Nanobody substitutions against an archaeal ArnR1-like protein

The binder covered a largely nonpolar surface on an archaeal ArnR1-like winged helix-turn-helix domain-containing protein, where helical segments near the start of the chain lay beside the C-terminal tail. It was a 116-residue nanobody, and all three of its binding loops (CDR1, CDR2 and CDR3) reached this patch.

Target sequence: MSDIGIVLSNPLRAKIFKAICEGEDPENVAKRARIPTLLLKREIDFLIEKGIIELSDNRYVPTEKGRKIYESIEW

Starting nanobody: QVQLVESGGGLVRTGGSLRLSCAASGSTYRNRIWKWYRQAPGLQREWIATIIKKDLTFYASSVEGRFTGSRENEETVYLYLNNLEPEDTAVYYCEVIPLRTFDSYWGQGTQVTVSS

Structure prediction before any mutation:
């Protein structure tokens, strides 16, 4: 499974990932989309495990790998 | 608002083939996640395929190798159903999820009936 496929195969994950790359707090996205807190945490943890995002200065940000994925997708 | 119309369903014999279409209208969103589902009477709706672009497609194990999805253009996807069996009898639904909004849109479904 490609890195792009990992993100886009799950629309919720794609939405969370896009928001993080665009500098938005994923809690705001979850509130708007009515995403349960537990599900949000699972998707964030998955993205961290895959090396796509990281926690930096108490904020989730894309890694270099994450930025490359984001730039390769036509949003 | 995005409107979806599935078409191409019908009655076919075991071993036959069909091509389903899903056409989206009413939006200029270009990049979308397209998904196919089916629902047989008395069963839960089952995901069967995801189509993002030419080389990025995914299938449920129940249909892999027999069903093929392709994106024809920005507004239309197909699902090719080959080697059909009575167990494939269901209403087939298309869902589209534009990447700009992530809103989910559904069609009304198209009936596929496979006879012996």
């Amino acid at each position: 499974m490609s890195d792009i496929g990992i993100v886009l195969s799950n629309p919720l994950r794609a939405k969370i990932f896009k928001a993080i790359c665009e500098g938005e707090d994923p809690e705001n996205v979850a509130k708007r989309a009515r995403i349960p807190t537990l599900l949000l945490k699972r998707e964030i943890d998955f993205l961290i495990e895959k090396g796509i995002i990281e926690l930096s200065d108490n904020r989730y940000v894309p890694t270099e790998k994450g930025r490359k994925i984001y730039e390769s997708i036509e949003w | 608002q995005v409107q979806l119309v599935e078409s191409g369903g019908g009655l076919v014999r075991t071993g036959g083939s069909l091509r389903l279409s899903c056409a989206a209208s009413g939006s200029t969103y270009r990049n979308r996640i397209w998904k196919w589902y089916r629902q047989a009477p008395g069963l839960q709706r089952e995901w069967i395929a995801t189509i993002i672009k030419k080389d990025l497609t995914f299938y449920a194990s129940s249909v892999e190798g027999r069903f093929t999805g392709s994106r024809e253009n920005e507004e239309t996807v197909y699902l090719y159903l080959n080697n059909l069996e009575p167990e494939d009898t269901a209403v087939y639904y298309c869902e589209v999820i534009p990447l700009r909004t992530f809103d989910s849109y559904w069609g009304q479904g198209t009936q596929v009936t496979v006879s012996s």

Numbering is sequential along each chain rather than by an antibody scheme. All structures and effects were predicted by computation and judged at the interface, not measured.

At the start, CDR1 touched target P11 and E74, CDR2 covered target M1, G5, L8 and S9, and CDR3 met target L8, P11, A14, K15, K18 and W75. Each mutant carried substitutions in the binder and was compared with the baseline, the best design up to that point.

1. N31Y+L56Q+F102Y altered all three loops. N31 had hydrogen-bonded to the backbone of target E74, L56 had touched target G5, and F102 had rested on target P11, A14, K15 and W75. Adding these substitutions was predicted to make binding much weaker. No reliable bound arrangement emerged, so the damage could not be traced to any one change.

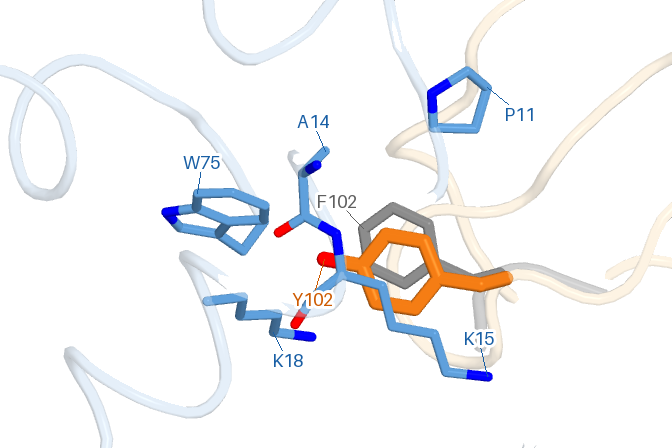
F102Y laid onto the baseline pose near target P11, A14, K15 and W75, with the old side chain gray, the new one orange and target residues blue. Each close-up shows one of several predicted models, with close polar atoms joined by dashes; the text counts only contacts that most of the models share.

2. L99V shortened a CDR3 leucine that had lain against target L8 and W75 while its backbone hydrogen-bonded to target K18. The modelled hold on the target became far looser. The mutant could not be placed with confidence. Valine, shorter and branched next to the backbone, may have been unable to fill the same nonpolar space.

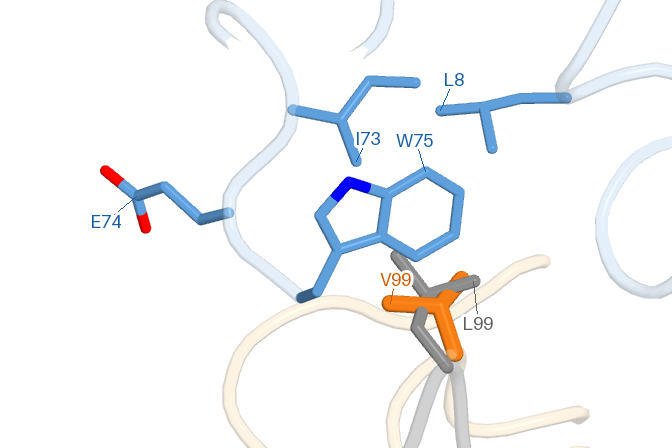
L99V beside target L8, I73, E74 and W75.

3. R32Y replaced a CDR1 arginine that had no consistent contact with the target. Relative to the baseline, it made a better predicted binder and was carried forward. The tyrosine had no lasting contact either, so the contacts did not explain the gain.

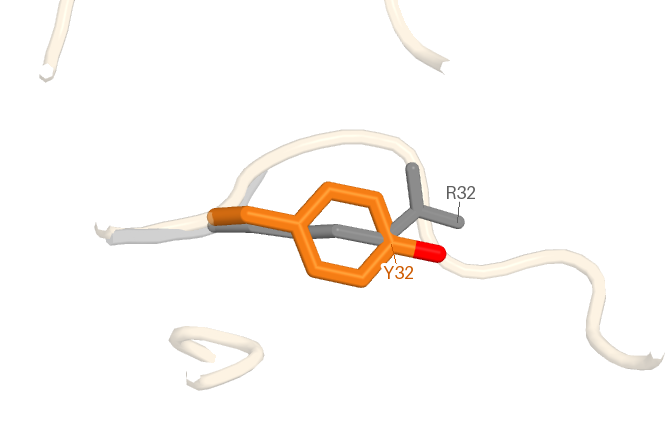
R32Y, with no target residue near enough to be drawn.

4. I52L+F102L changed a CDR2 residue touching target L8 and the CDR3 ring then touching target A14, K15 and W75. Its computed effect was to reduce binding. L52 still met target L8, but L102 did not reach target W75. Binder I33 moved from target P11 to L8, and binder L99 gained target L8 but lost its bond to K18. The smaller side chain at 102 may have let the loops shift, although this pair did not isolate it.

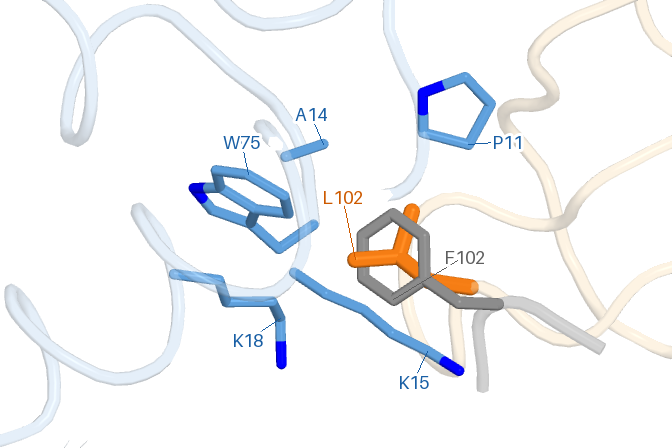
F102L among target P11, A14, K15, K18 and W75.

5. L56I+F102L combined the same ring removal with a change to CDR2 L56, which had covered target I4 and G5. The pair seemed to diminish predicted affinity sharply. I56 only grazed target S2, I4 and G5, L102 again missed target W75, and binder I33 and L99 shifted as before. Loosening two loops at once was a plausible cause.

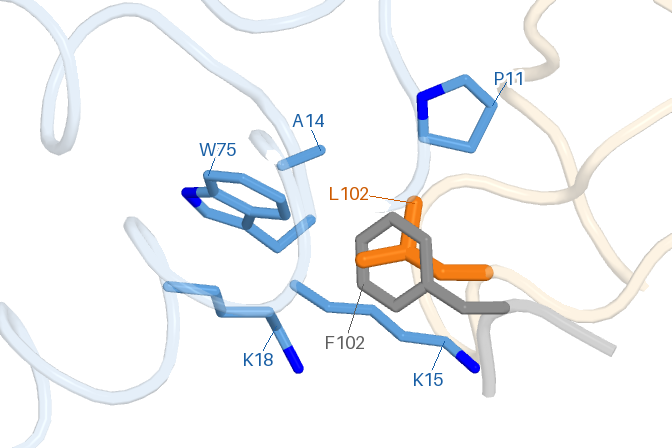
F102L with target P11, A14, K15, K18 and W75.

6. I52L+K53P changed neighbours in CDR2, where I52 had touched target L8 and K53 had only brushed target I4. With both made, binding was expected to improve, and the mutant became the baseline. L52 met target L8 and S9, and binder P53 and L99 also reached L8, although binder L56 and F58 lost some contacts. Proline probably added nonpolar cover and may have stiffened the loop, but its share was not isolated.

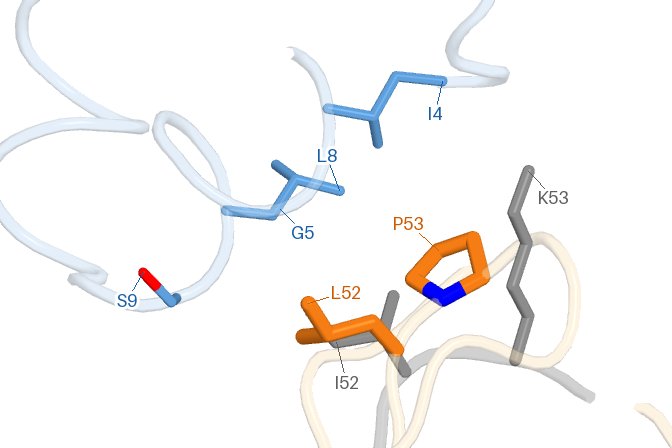
I52L+K53P beside target I4, G5, L8 and S9.

7. L99I moved the branch point of the CDR3 side chain lying on target L8 and W75. Adding it was predicted to make binding much weaker. I99 kept only target W75, and the backbones of binder residues 99 and 100 both lost their hydrogen bonds to target K18. Together with the valine result, this suggested that branching next to the backbone fitted poorly here.

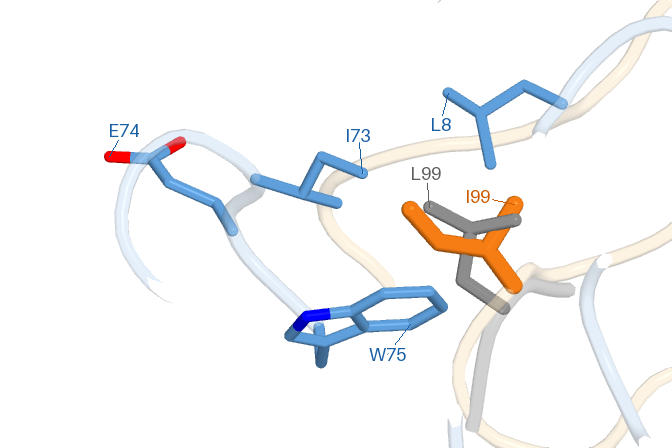
L99I beside target L8, I73, E74 and W75.

8. F58E+F102L removed two rings, one in CDR2 against target M1 and one in CDR3 against target A14 and K15. The modelled hold became looser. E58 skimmed target M1, G5 and S9, while L102 touched target A14, K15 and K18. Among other shifts, binder L56 left target I4 and binder I33 again traded target P11 for L8. That recurring trade hinted that leucine at 102 changed how the binder sat.

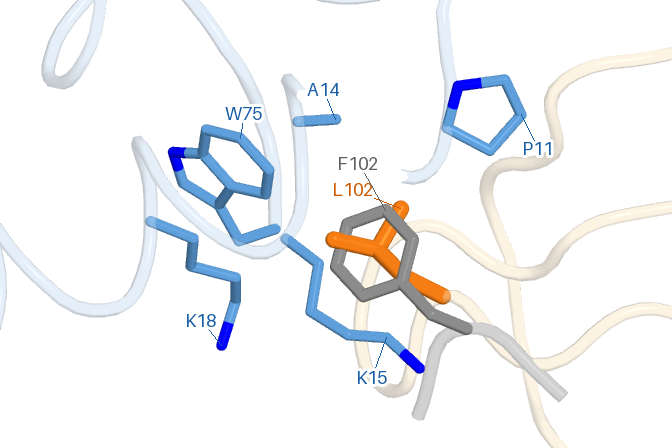
F102L facing target P11, A14, K15, K18 and W75.

9. F58E alone replaced the ring against target M1. Relative to the baseline, it made a roughly equivalent predicted binder and was not kept. Glutamate still leaned on target M1, so the ring appeared dispensable. This comparison pointed to F102L as the harmful part of the previous mutant.

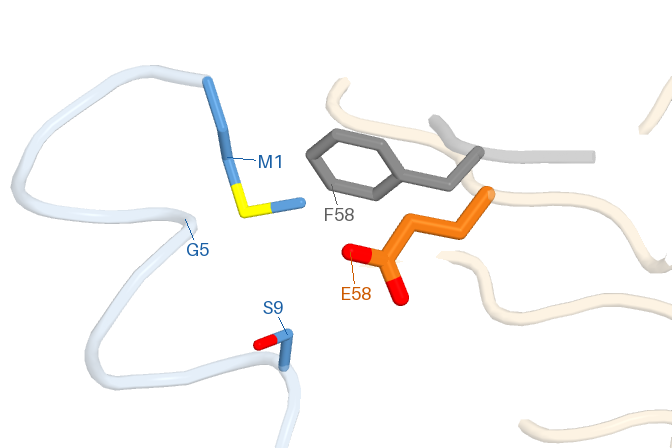
F58E near target M1, G5 and S9.

10. N31D+F58P+T101S changed the CDR1 asparagine bonded to the backbone of target E74, the CDR2 ring on target M1, and a CDR3 threonine just brushing target K15. Its computed effect was to reduce binding greatly. No dependable complex was obtained. Aspartate may have been repelled by target E74, or proline may have distorted the binder's backbone.

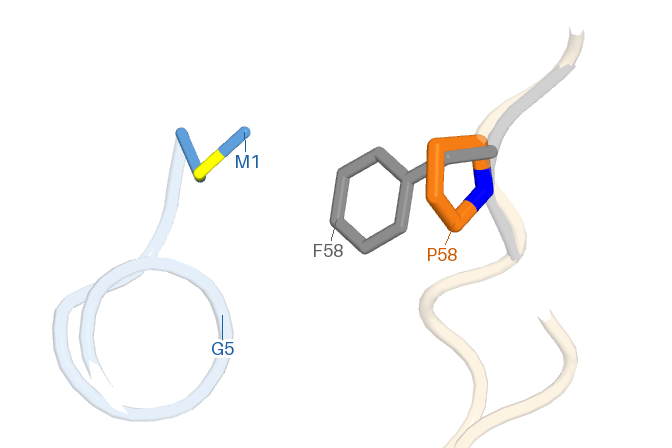
F58P laid onto the baseline pose near target M1 and G5.

11. L56I+F58E+S104V changed the CDR2 residues on target I4 and M1, along with a CDR3 serine lacking any regular contact. The combination seemed to enhance predicted affinity and became the baseline. I56 covered target I4 and G5, E58 kept target M1, and V104 stayed out of contact. Binder K35 now touched target P11 and hydrogen-bonded to the backbone of target S9. A small resettling may explain the gain, which could not be assigned to one substitution.

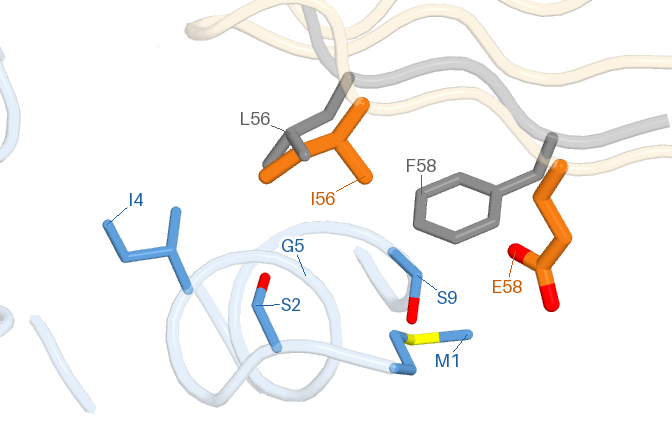
L56I+F58E beside target M1, S2, I4, G5 and S9.

12. R30E+I56P reversed a CDR1 charge at the edge of target E74 and replaced the isoleucine on target I4 and G5. With both made, binding was expected to be badly compromised. Neither new residue held a contact, and binder K35 lost its bond to target S9. New hydrogen bonds from binder N31 to target E74 and binder D55 to target S2 apparently could not offset the lost packing or possible charge repulsion.

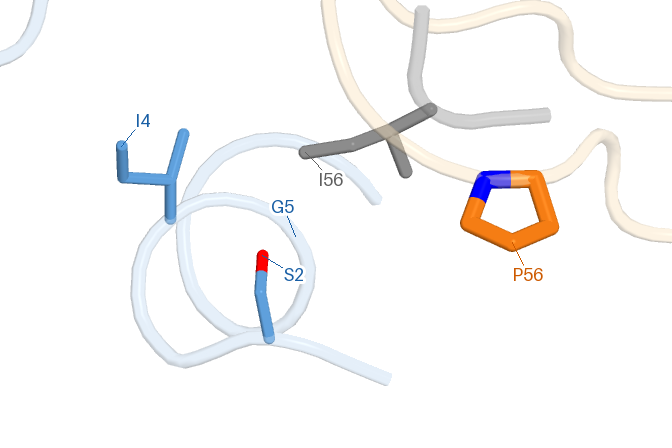
I56P near target S2, I4 and G5.

13. I33L+L99E+F102L changed three nonpolar residues: I33 on target P11, L99 on target L8 and W75, and F102 on target A14, K15 and W75. Adding them was predicted to make binding much weaker. The binder's placement was uncertain. Burying a carboxylate at 99 was probably costly, although F102L was already suspect.

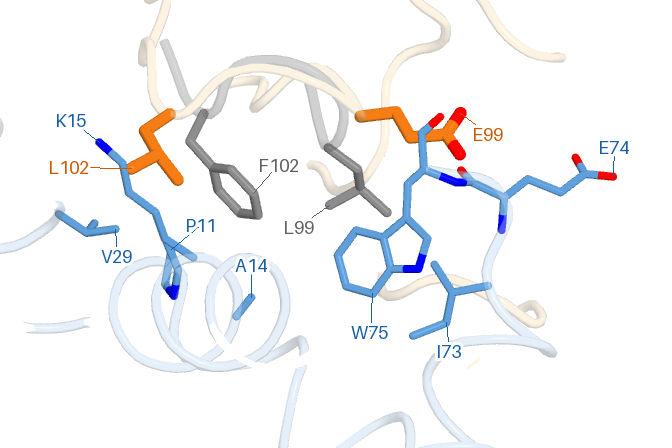
L99E+F102L laid onto the baseline pose near target P11, A14, K15, I73 and W75.

14. R30H+L99E replaced the arginine grazing target E74 and the leucine on target L8 and W75. The modelled hold became far looser. Again no trustworthy complex emerged. Glutamate at 99 was common to this mutant and the previous one, suggesting that charge suited this nonpolar site poorly, though it was not tested alone.

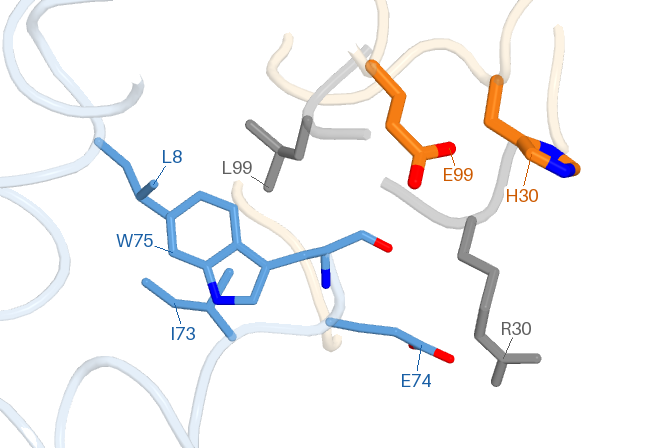
R30H+L99E with target L8, I73, E74 and W75.

15. R30H+P53N paired the same change near target E74 with replacement of the CDR2 proline on target L8. Relative to the baseline, it made a far poorer predicted binder. Neither new residue stayed in contact, and binder F102 lost target W75, although binder N31 gained packing against target E74. Losing the proline's nonpolar surface or rigidity was a plausible cause, as was losing the arginine's charge.

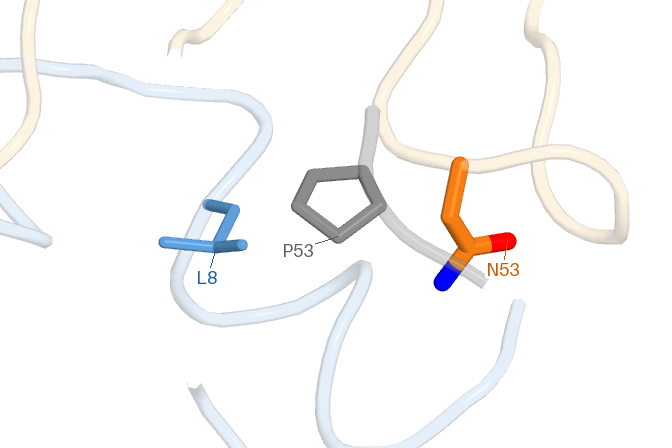
P53N beside target L8.

16. P53A+F102I removed the proline on target L8 and the aromatic ring on target A14, K15 and W75. Its computed effect was to reduce binding greatly. The model settled on no convincing arrangement. Both replacements were nonpolar, which suggested that shape or rigidity mattered at one or both positions.

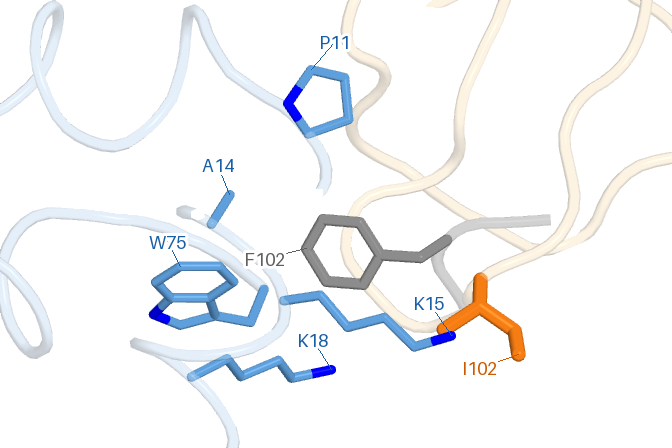
F102I laid onto the baseline pose near target P11, A14, K15, K18 and W75.

17. L99Y+R100K changed the CDR3 leucine on target L8 and W75 and its neighbour, both bonded through their backbones to target K18. The pair seemed to enhance predicted affinity and became the baseline. Those contacts survived, while Y99 also reached target A14 and I73 and hydrogen-bonded to the backbone of target L8. Binder L52 gained target G5, binder P53 gained target I73, and binder F102 traded target W75 for P11. Tyrosine probably filled the site more fully while satisfying its hydroxyl, although R100K may have contributed.

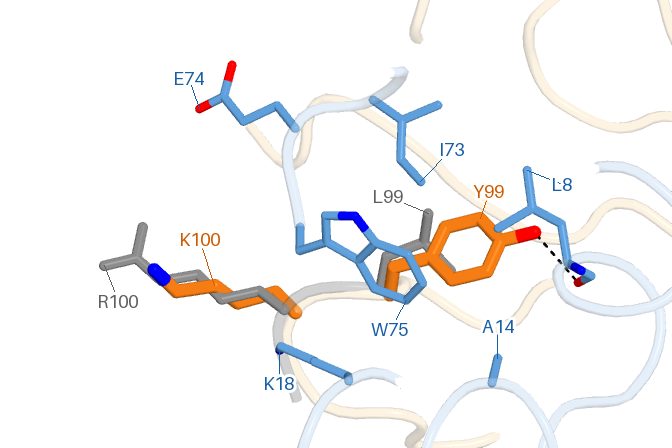
L99Y+R100K among target L8, A14, K18, I73, E74 and W75.

18. N31M+I33F enlarged two CDR1 residues, one bonded to the backbone of target E74 and the other resting on target P11. With both made, binding was expected to be severely compromised. No reliable placement was found. Methionine could not have offered the same side-chain hydrogen bonding, and phenylalanine may have crowded target P11.

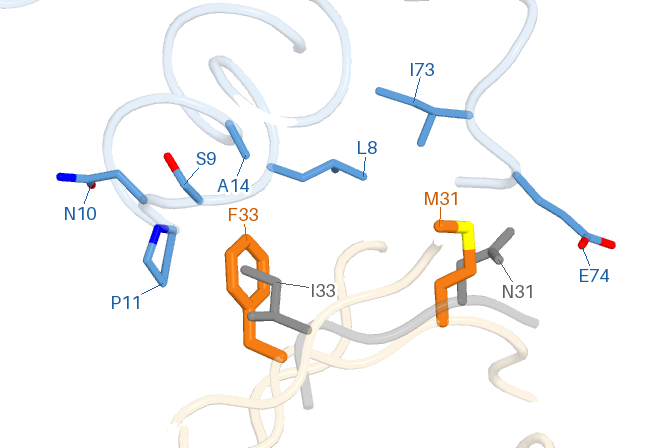
N31M+I33F near target L8, S9, P11, I73 and E74.

The best design overall was mutant 17, which had accumulated R32Y+I52L+K53P+L56I+F58E+L99Y+R100K+S104V and was predicted to bind far better than the starting nanobody.

Final sequence: QVQLVESGGGLVRTGGSLRLSCAASGSTYRNYIWKWYRQAPGLQREWIATILPKDITEYASSVEGRFTGSRENEETVYLYLNNLEPEDTAVYYCEVIPYKTFDVYWGQGTQVTVSS

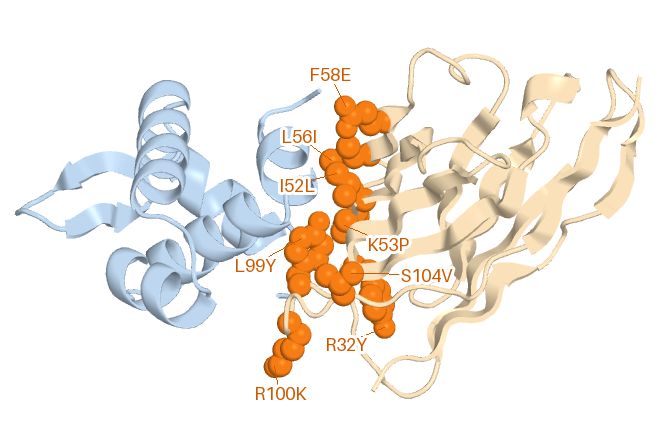
The whole final complex, with the target pale blue, the binder pale orange and side chains that differ from the start as orange spheres.

The predictions favored a binder that covered the nonpolar patch formed by target L8, P11, A14, I73 and W75. In CDR3, this meant tyrosine at 99, phenylalanine at 102, I97 against target P11, and backbone hydrogen bonds from 99 and 100 to target K18. In CDR2, the favored combination was nonpolar L52, P53 and I56, while position 58 accepted phenylalanine or glutamate. In CDR1, the best model kept I33 on target P11, N31 bonded to the backbone of target E74, and R30 in a salt bridge with that glutamate. Tyrosine at 32 was preferred without an evident contact.

The predictions most clearly disfavored valine or isoleucine at binder position 99 and leucine at 102. Glutamate at 99, proline at 56 or 58, and replacements of binder R30, N31, I33 or P53 also fared poorly, but were tried only alongside other substitutions, so those cautions were less certain.